The target is large ribosomal subunit protein bL17 from Coprothermobacter.

Target sequence: MKHRVDGRKLGRKTEARIALLRTLSKQLVIHGEVETTLPKAKELKRFADKLVTHAKSKELHDIRLVEKHLGDRELVKKLTDEIAPRFAEVNGGYTTVLKTGFRKGDGAPTAIVRWSK

Starting binder sequence: SEEEEILEEAEDLLDRLDEILDNAENNPDYESPDDIFDEAFDLYVDVIKIMTDAKDVVSPEDIEDAIDDAYNLFMKIMAIAVERAEEEEAQ

Folding the sequences together gives this model.
Amino acid sequence: MKHRVDGRKLGRKTEARIALLRTLSKQLVIHGEVETTLPKAKELKRFADKLVTHAKSKELHDIRLVEKHLGDRELVKKLTDEIAPRFAEVNGGYTTVLKTGFRKGDGAPTAIVRWSK
Amino acid sequence: SEEEEILEEAEDLLDRLDEILDNAENNPDYESPDDIFDEAFDLYVDVIKIMTDAKDVVSPEDIEDAIDDAYNLFMKIMAIAVERAEEEEAQ
């Protein structure tokens, strides 16, 4: 496999957004919920639901996917052994977004993302 | 060879991810944020699956490189999808 040439530089805002999304995903696993702006909450829900789908299967490639995003063995175990089994008998809808109001300062709409069970 | 076929398939998937990223960056009407995200996620998972299944044929270095490339492309695409979703909410 040749290394791909990526001529795109990550801007400072893009790098910060990536880091924030990783942090929100980890906080959701650690605490069972996380609060952020509504658009981020909706995207986090979409991502977290996909992550749970793969965490339920326990196949090696699915474990690699989860490990890549969570990075911490304890968080991977929590998602695969504690959280994902709650949803063994449902397909989808693993997270819920609840609007919580507006952020002071700029008035951005806010929401909580939490596990549905 | 089997190795060459596997690496070509992974490269095709990475090329499709790269195309999504190019279109998302350069065409605000390309697709919805959710469609961009879903398409990119599926391609990214396919790379991980193909390379994981290739452990006895493809070197560990090439496996890791392909997965890292797919991860980095996916995360850039996800960040753009979030940015566009934020812009839609601000309208």

All structures and binding outcomes here are computed predictions, and none comes from an experiment.

Step 1 applies Leu7Val + Asp38Ser + Phe41Trp to the starting binder, the initial reference, and predicted binding is weaker. Ser38 gives up the aspartate's salt bridges to target Arg46 and Lys50. Trp41 meets the same target residues as the phenylalanine (Phe47, Lys50, His54 and Leu65), while Val7 picks up target Met1. The lost charge pairing or the bulkier ring may be responsible, but the edits cannot be separated. The reference stays.

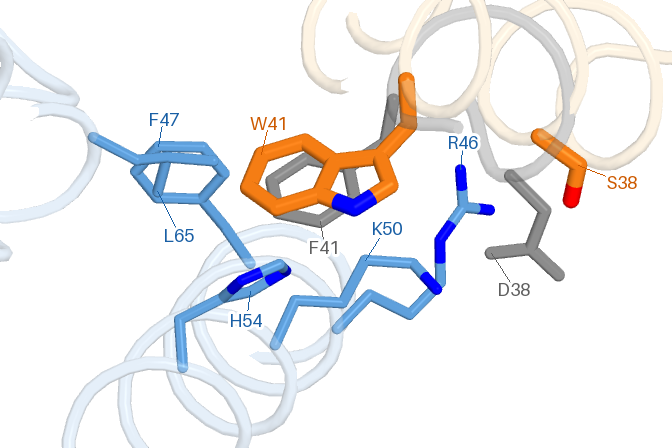
Binder edits Phe41Trp and Asp38Ser, with old side chains in gray, new ones in orange, and target Arg46, Phe47, Lys50, His54 and Leu65 in blue. Only one of the repeated predictions is pictured each time, with dashes for its possible hydrogen bonds; the text follows the consensus of the predictions, so the two can differ.

Step 2, Ala10Glu + Tyr71Thr, is predicted to destabilize the complex. On binder helix 3, Tyr71 hydrogen-bonds to target Arg22 and rests against Lys68 and His69, all of which the short threonine scarcely reaches. Glu10 adds a contact with target Met1. Losing the tyrosine's ring and reach is the likelier cause, and both edits are dropped.

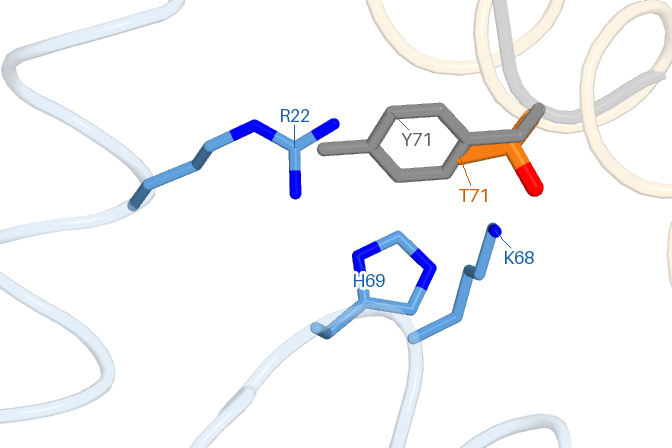
Binder edit Tyr71Thr beside target Arg22, Lys68 and His69.

With Lys76Met + Ala81Leu + Glu83Gln in step 3, predicted affinity increases. Binder Lys76 only grazes target Ile18, whereas Met76 settles against Val5, Arg8 and Leu10 near the target's N-terminus. Leu81 makes little contact, and Gln83 lies on target Arg17 as the glutamate does. A flexible, nonpolar side chain plausibly suits the valine and leucine there, although methionine is not tested alone. All three edits enter the new reference.

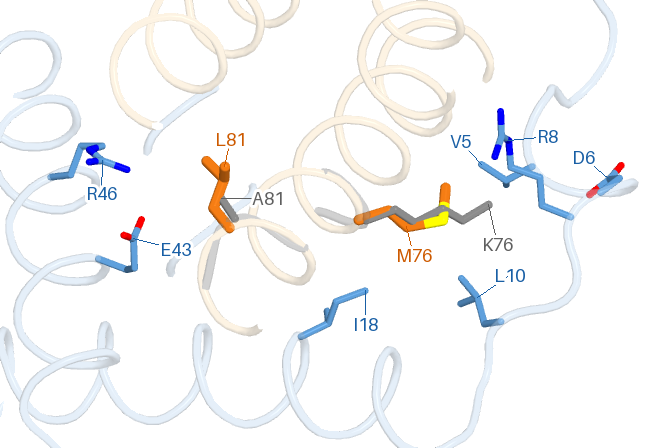
Binder edits Lys76Met and Ala81Leu with target Val5, Arg8, Leu10, Ile18, Glu43 and Arg46.

Step 4, Phe41Gln + Lys49Asn + Val82Tyr, comes out far behind in the prediction. No reliable bound arrangement emerges, so only the old contacts offer clues. Binder Phe41 lies against target Lys50 and His54, Lys49 against target His61, and Val82 among target Arg17, Leu21 and Glu43. Removing an aromatic face or forcing a large ring into the valine's space could each disrupt the fit. The edits are discarded.

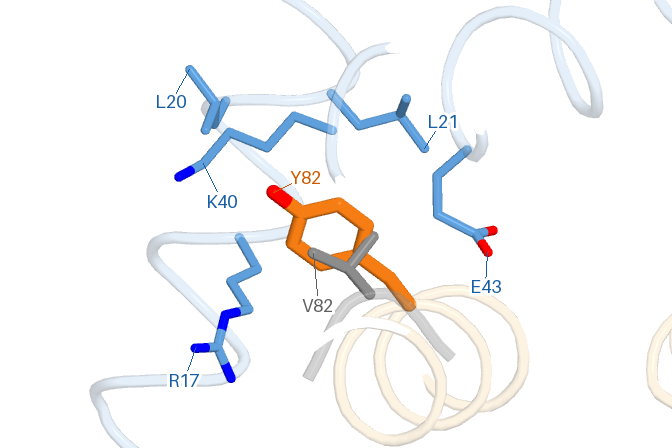
Binder edit Val82Tyr among target Arg17, Leu20, Leu21, Lys40 and Glu43.

Step 5, Asp18Glu + Thr52Arg, leaves predicted binding about the same. On binder helix 1, Glu18 keeps the salt bridge to target Arg8 and adds one to Arg4. On helix 2, Arg52 loses the threonine's hold on target Leu60 and Arg64 and only brushes His61. Gain and loss may cancel, or neither may matter much. The reference is unchanged.

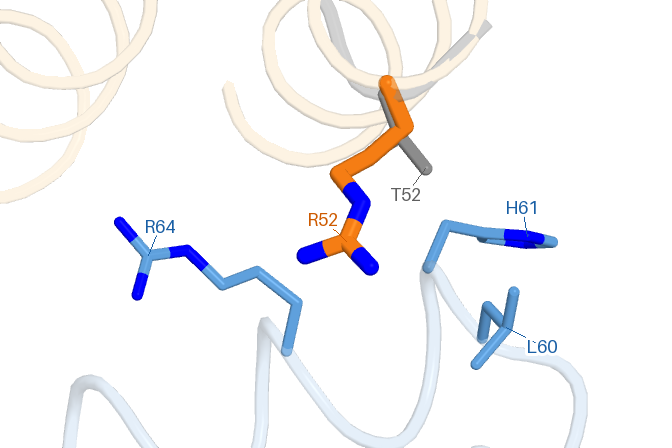
Binder edit Thr52Arg near target Leu60, His61 and Arg64.

In step 6, Glu11Pro + Leu21Ile + Ala79Glu has little effect on predicted affinity. Pro11 forfeits the glutamate's salt bridge and hydrogen bond to target Arg4, while Glu79 forms a salt bridge with target Arg17. Ile21 stays against target Arg8. Charge pairing seems to move from one site to another without net benefit, and nothing is carried forward.

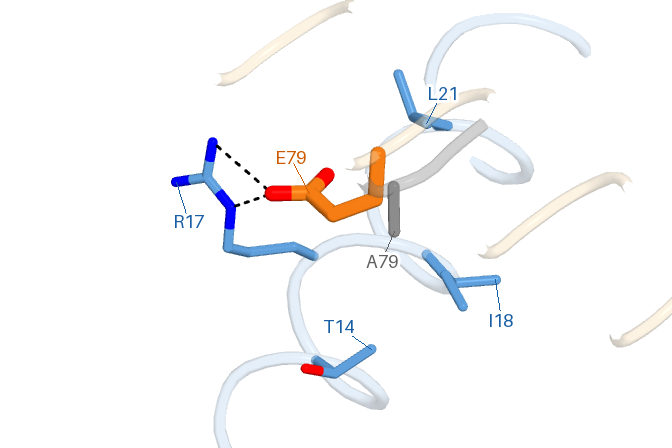
Binder edit Ala79Glu with target Thr14, Arg17, Ile18 and Leu21.

Step 7, Tyr44Gln + Thr52Asp + Tyr71Lys, is predicted to weaken binding sharply. Gln44 still hydrogen-bonds to target His69, and Asp52 pairs with target Arg64, but Lys71 retains none of the tyrosine's contacts. The binder also shifts, and its Asp18 and Leu21 leave target Arg8. A positive charge probably sits poorly near target Arg22 and Lys68. As in step 2, suspicion falls on the loss of Tyr71, though other edits accompany it. The reference holds.

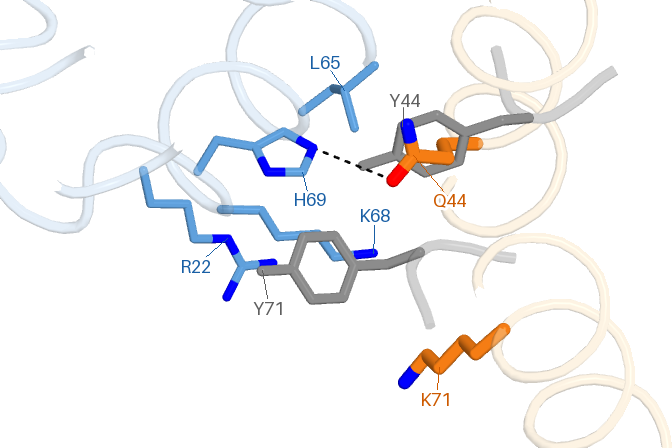
Binder edits Tyr44Gln and Tyr71Lys facing target Arg22, Leu65, Lys68 and His69.

Step 8, Leu14Glu + Asp69Thr, comes out level with the reference in the prediction. Binder Leu14 and Asp69 both lean on target Arg4, and their replacements largely let go. Binder Asp18 now lies against that arginine, and Glu64 gains a salt bridge to target Lys68, which may compensate. Neither edit is kept.

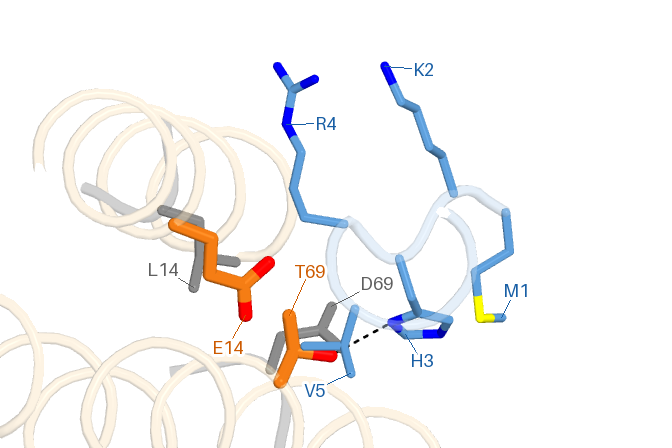
Binder edits Asp69Thr and Leu14Glu alongside target Met1 through Val5.

After Asp38Glu + Glu64Asp + Leu73Met in step 9, predicted binding is essentially unchanged. The binder's acids at 38 and 64 keep their salt bridges to target Lys50 and Arg64, respectively, and position 73 moves from target Val5 to Arg4. Long, flexible basic partners can presumably adjust to a slightly longer or shorter acid. The reference stays.

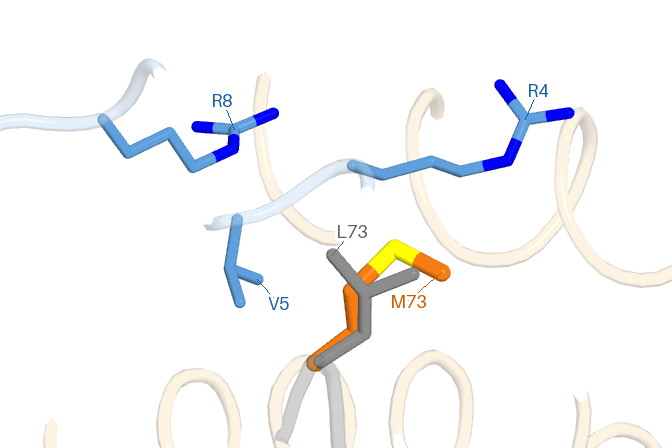
Binder edit Leu73Met near target Arg4, Val5 and Arg8.

Step 10, Asp22Asn + Phe74Ala, is predicted neither to strengthen nor to weaken binding appreciably. Asn22 replaces a salt bridge to target Arg8 with a hydrogen bond, and Ala74 loses the ring's contacts with target Phe47 and His69. The binder's neighbouring Met75 takes up both of those residues, which may explain why removing so large a side chain is tolerated. The edits are set aside.

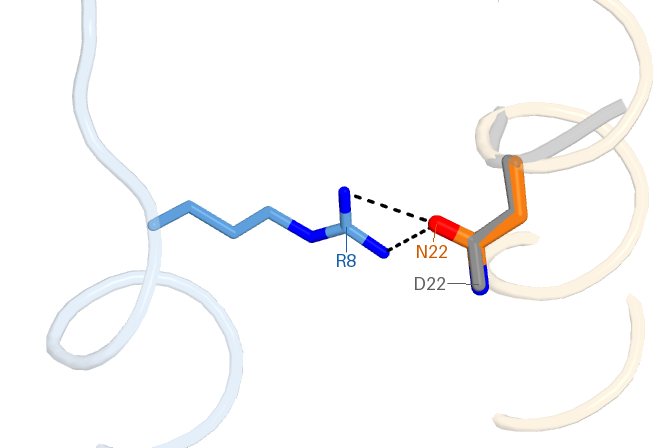
Binder edit Asp22Asn beside target Arg8.

Step 11 combines Asp38Ser + Phe41Lys, and predicted affinity decreases steeply. The variant cannot be placed on the target with confidence. In the reference, Asp38 pairs with target Lys50, and Phe41 covers target Lys50 and His54. Since step 1 contains the same serine and suffers less, Lys41 is the main suspect: it trades an aromatic surface for a positive charge beside a target lysine. Both edits are dropped.

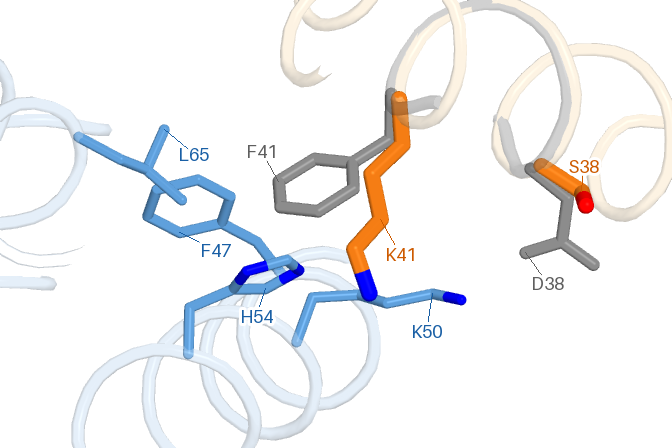
Binder edits Phe41Lys and Asp38Ser, overlaid on the reference pose, with target Phe47, Lys50, His54 and Leu65.

Step 12, Pro33Ser + Ile48His, is predicted to stabilize the complex. On binder helix 2, His48 keeps the isoleucine's contact with target Leu65 and exchanges His61 for Arg64. Position 33 hardly reaches target Arg46 before or after. Elsewhere, target His69 passes from binder Tyr44 to new contacts with Tyr71 and Met75, but that also happens in steps with no predicted gain. A flat, polar ring may suit the arginine, or replacing proline may alter the helix; the contacts do not settle it. This variant becomes the reference.

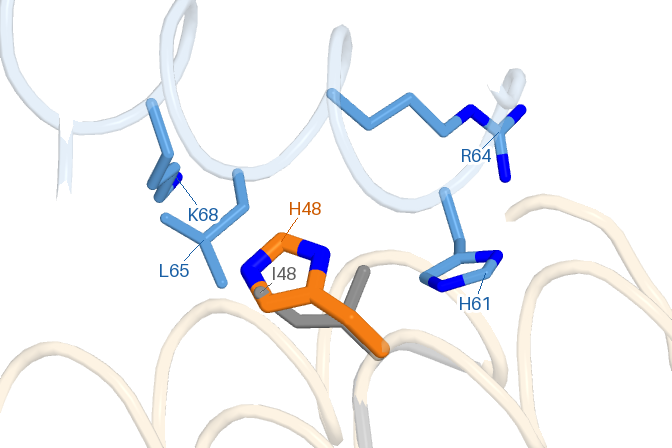
Binder edit Ile48His among target His61, Arg64, Leu65 and Lys68.

With Asp34Glu + Tyr44Leu + Glu89Lys in step 13, predicted binding is much weaker, and the modelled complex is too uncertain to read. In the reference, Asp34 pairs with target Arg46, Tyr44 rests on target Leu65, and Glu89 touches target Pro39 and Pro109. Reversing a charge near this largely basic surface could be costly, as could losing the tyrosine ring, but no single edit can be blamed. None is kept.

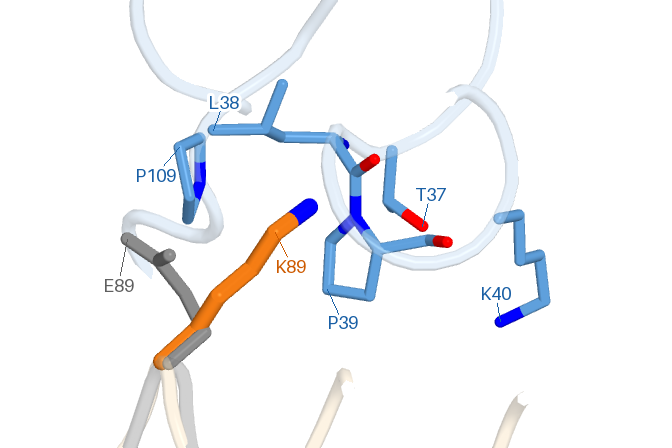
Binder edit Glu89Lys, overlaid on the reference pose, near target Thr37 through Lys40 and Pro109.

Step 14, Asp65Ala + Leu81Tyr, comes out behind in the prediction. Binder Leu81 lies against target Glu43, whereas Tyr81 meets target Arg46, and binder Phe37 loses contact with target Phe47. Ala65 removes an acid that only skims target Lys2. The larger ring may disturb nearby packing, or the lost negative charge may matter at a distance. The reference is retained.

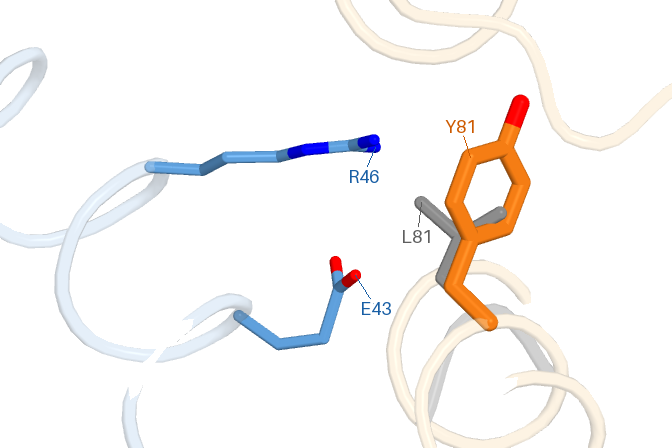
Binder edit Leu81Tyr with target Glu43 and Arg46.

Step 15, Phe37Trp + Ile63Lys + Met78Lys, is predicted to destabilize the complex severely, leaving no trustworthy pose. In the reference, Phe37 sits against target Arg46, Phe47 and Lys50, and Met78 against target Leu21 and Glu43, while Ile63 is peripheral. Tryptophan may crowd its site, and Lys78 would bring a charge into partly nonpolar surroundings. The edits are discarded.

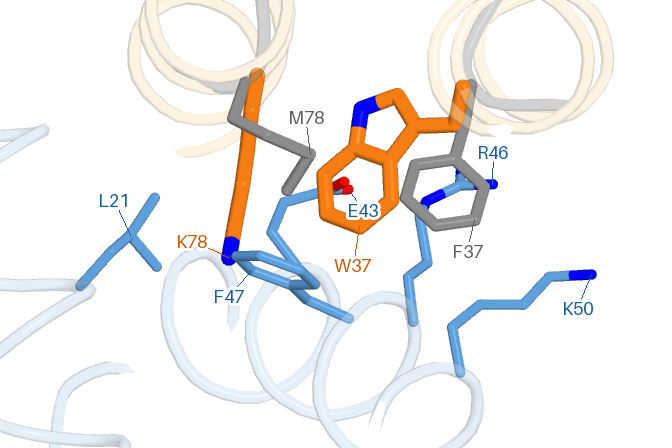
Binder edits Phe37Trp and Met78Lys, overlaid on the reference pose, with target Leu21, Glu43, Arg46, Phe47 and Lys50.

Step 16 introduces Glu25Trp + Thr52Gln + Met78His, and predicted affinity decreases greatly. The binder again finds no dependable placement. Trp25 cannot reproduce the glutamate's salt bridge to target Arg8, and His78 puts a rigid, polar ring where methionine meets target Leu21. Because position 52 accepts a change in step 5, the other two edits seem likelier causes. The reference stands.

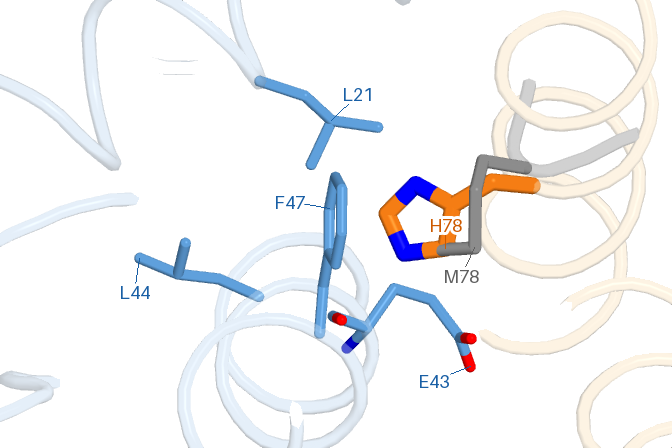
Binder edit Met78His, overlaid on the reference pose, among target Leu21, Glu43, Leu44 and Phe47.

Step 17, Thr52Asp + Asp69Glu, leaves predicted affinity about where it is. Asp52 stays against target Leu60 and His61 and adds a salt bridge to Arg64. Glu69 keeps a hydrogen bond to the backbone of target Arg4 and also pairs with its side chain. Such ion pairs may barely repay the cost of shedding water, and the edits are not adopted.

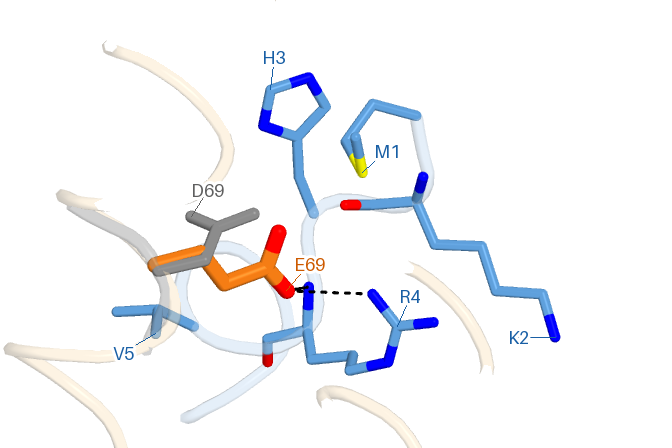
Binder edit Asp69Glu alongside target Met1 through Val5.

The best design overall is the reference from step 12, carrying Pro33Ser + Ile48His + Lys76Met + Ala81Leu + Glu83Gln. Its predicted binding is much stronger than that of the starting binder, and its interface is modelled with confidence.

Final binder sequence: SEEEEILEEAEDLLDRLDEILDNAENNPDYESSDDIFDEAFDLYVDVHKIMTDAKDVVSPEDIEDAIDDAYNLFMMIMAILVQRAEEEEAQ

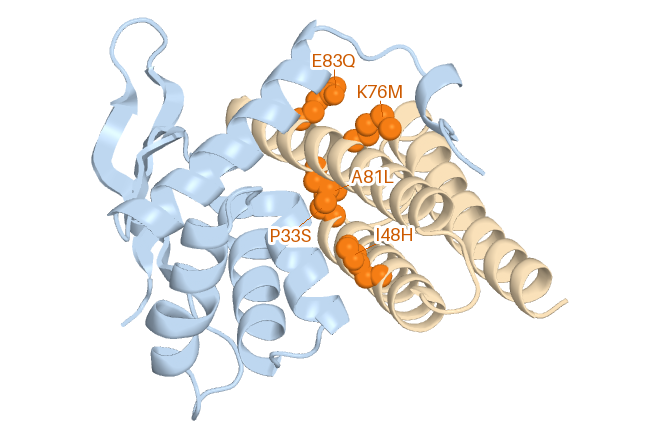
The whole final complex, with the target in pale blue, the binder in pale orange and side chains that differ from the start as orange spheres.

For this target, the predictions favor a binder with aromatic and nonpolar side chains along helices 2 and 3, bordered by acids. Binder Phe37 and Phe41 cover the patch around target Phe47 and Lys50, Tyr44 lies on target Leu65, and Tyr71 spans target Arg22, Lys68 and His69. Binder Met78 and Val82 fit against target Leu21. The predicted gains come with Met76 against target Val5 and Leu10 and with His48 against target Arg64 and Leu65, each alongside companion edits. Acids on binder helix 1 pair with target Arg4 and Arg8, while binder Asp34, Asp68 and Glu86 engage other basic residues.

The predictions disfavor variants that replace binder Phe41 or Tyr71, put polar or charged residues at 78, enlarge 37, 81 or 82, or introduce lysine facing this basic target, although all of that evidence comes from combined edits. Binder positions 52, 69 and 74 appear more forgiving, and extra salt bridges at the edges bring no clear predicted gain in the combinations tried.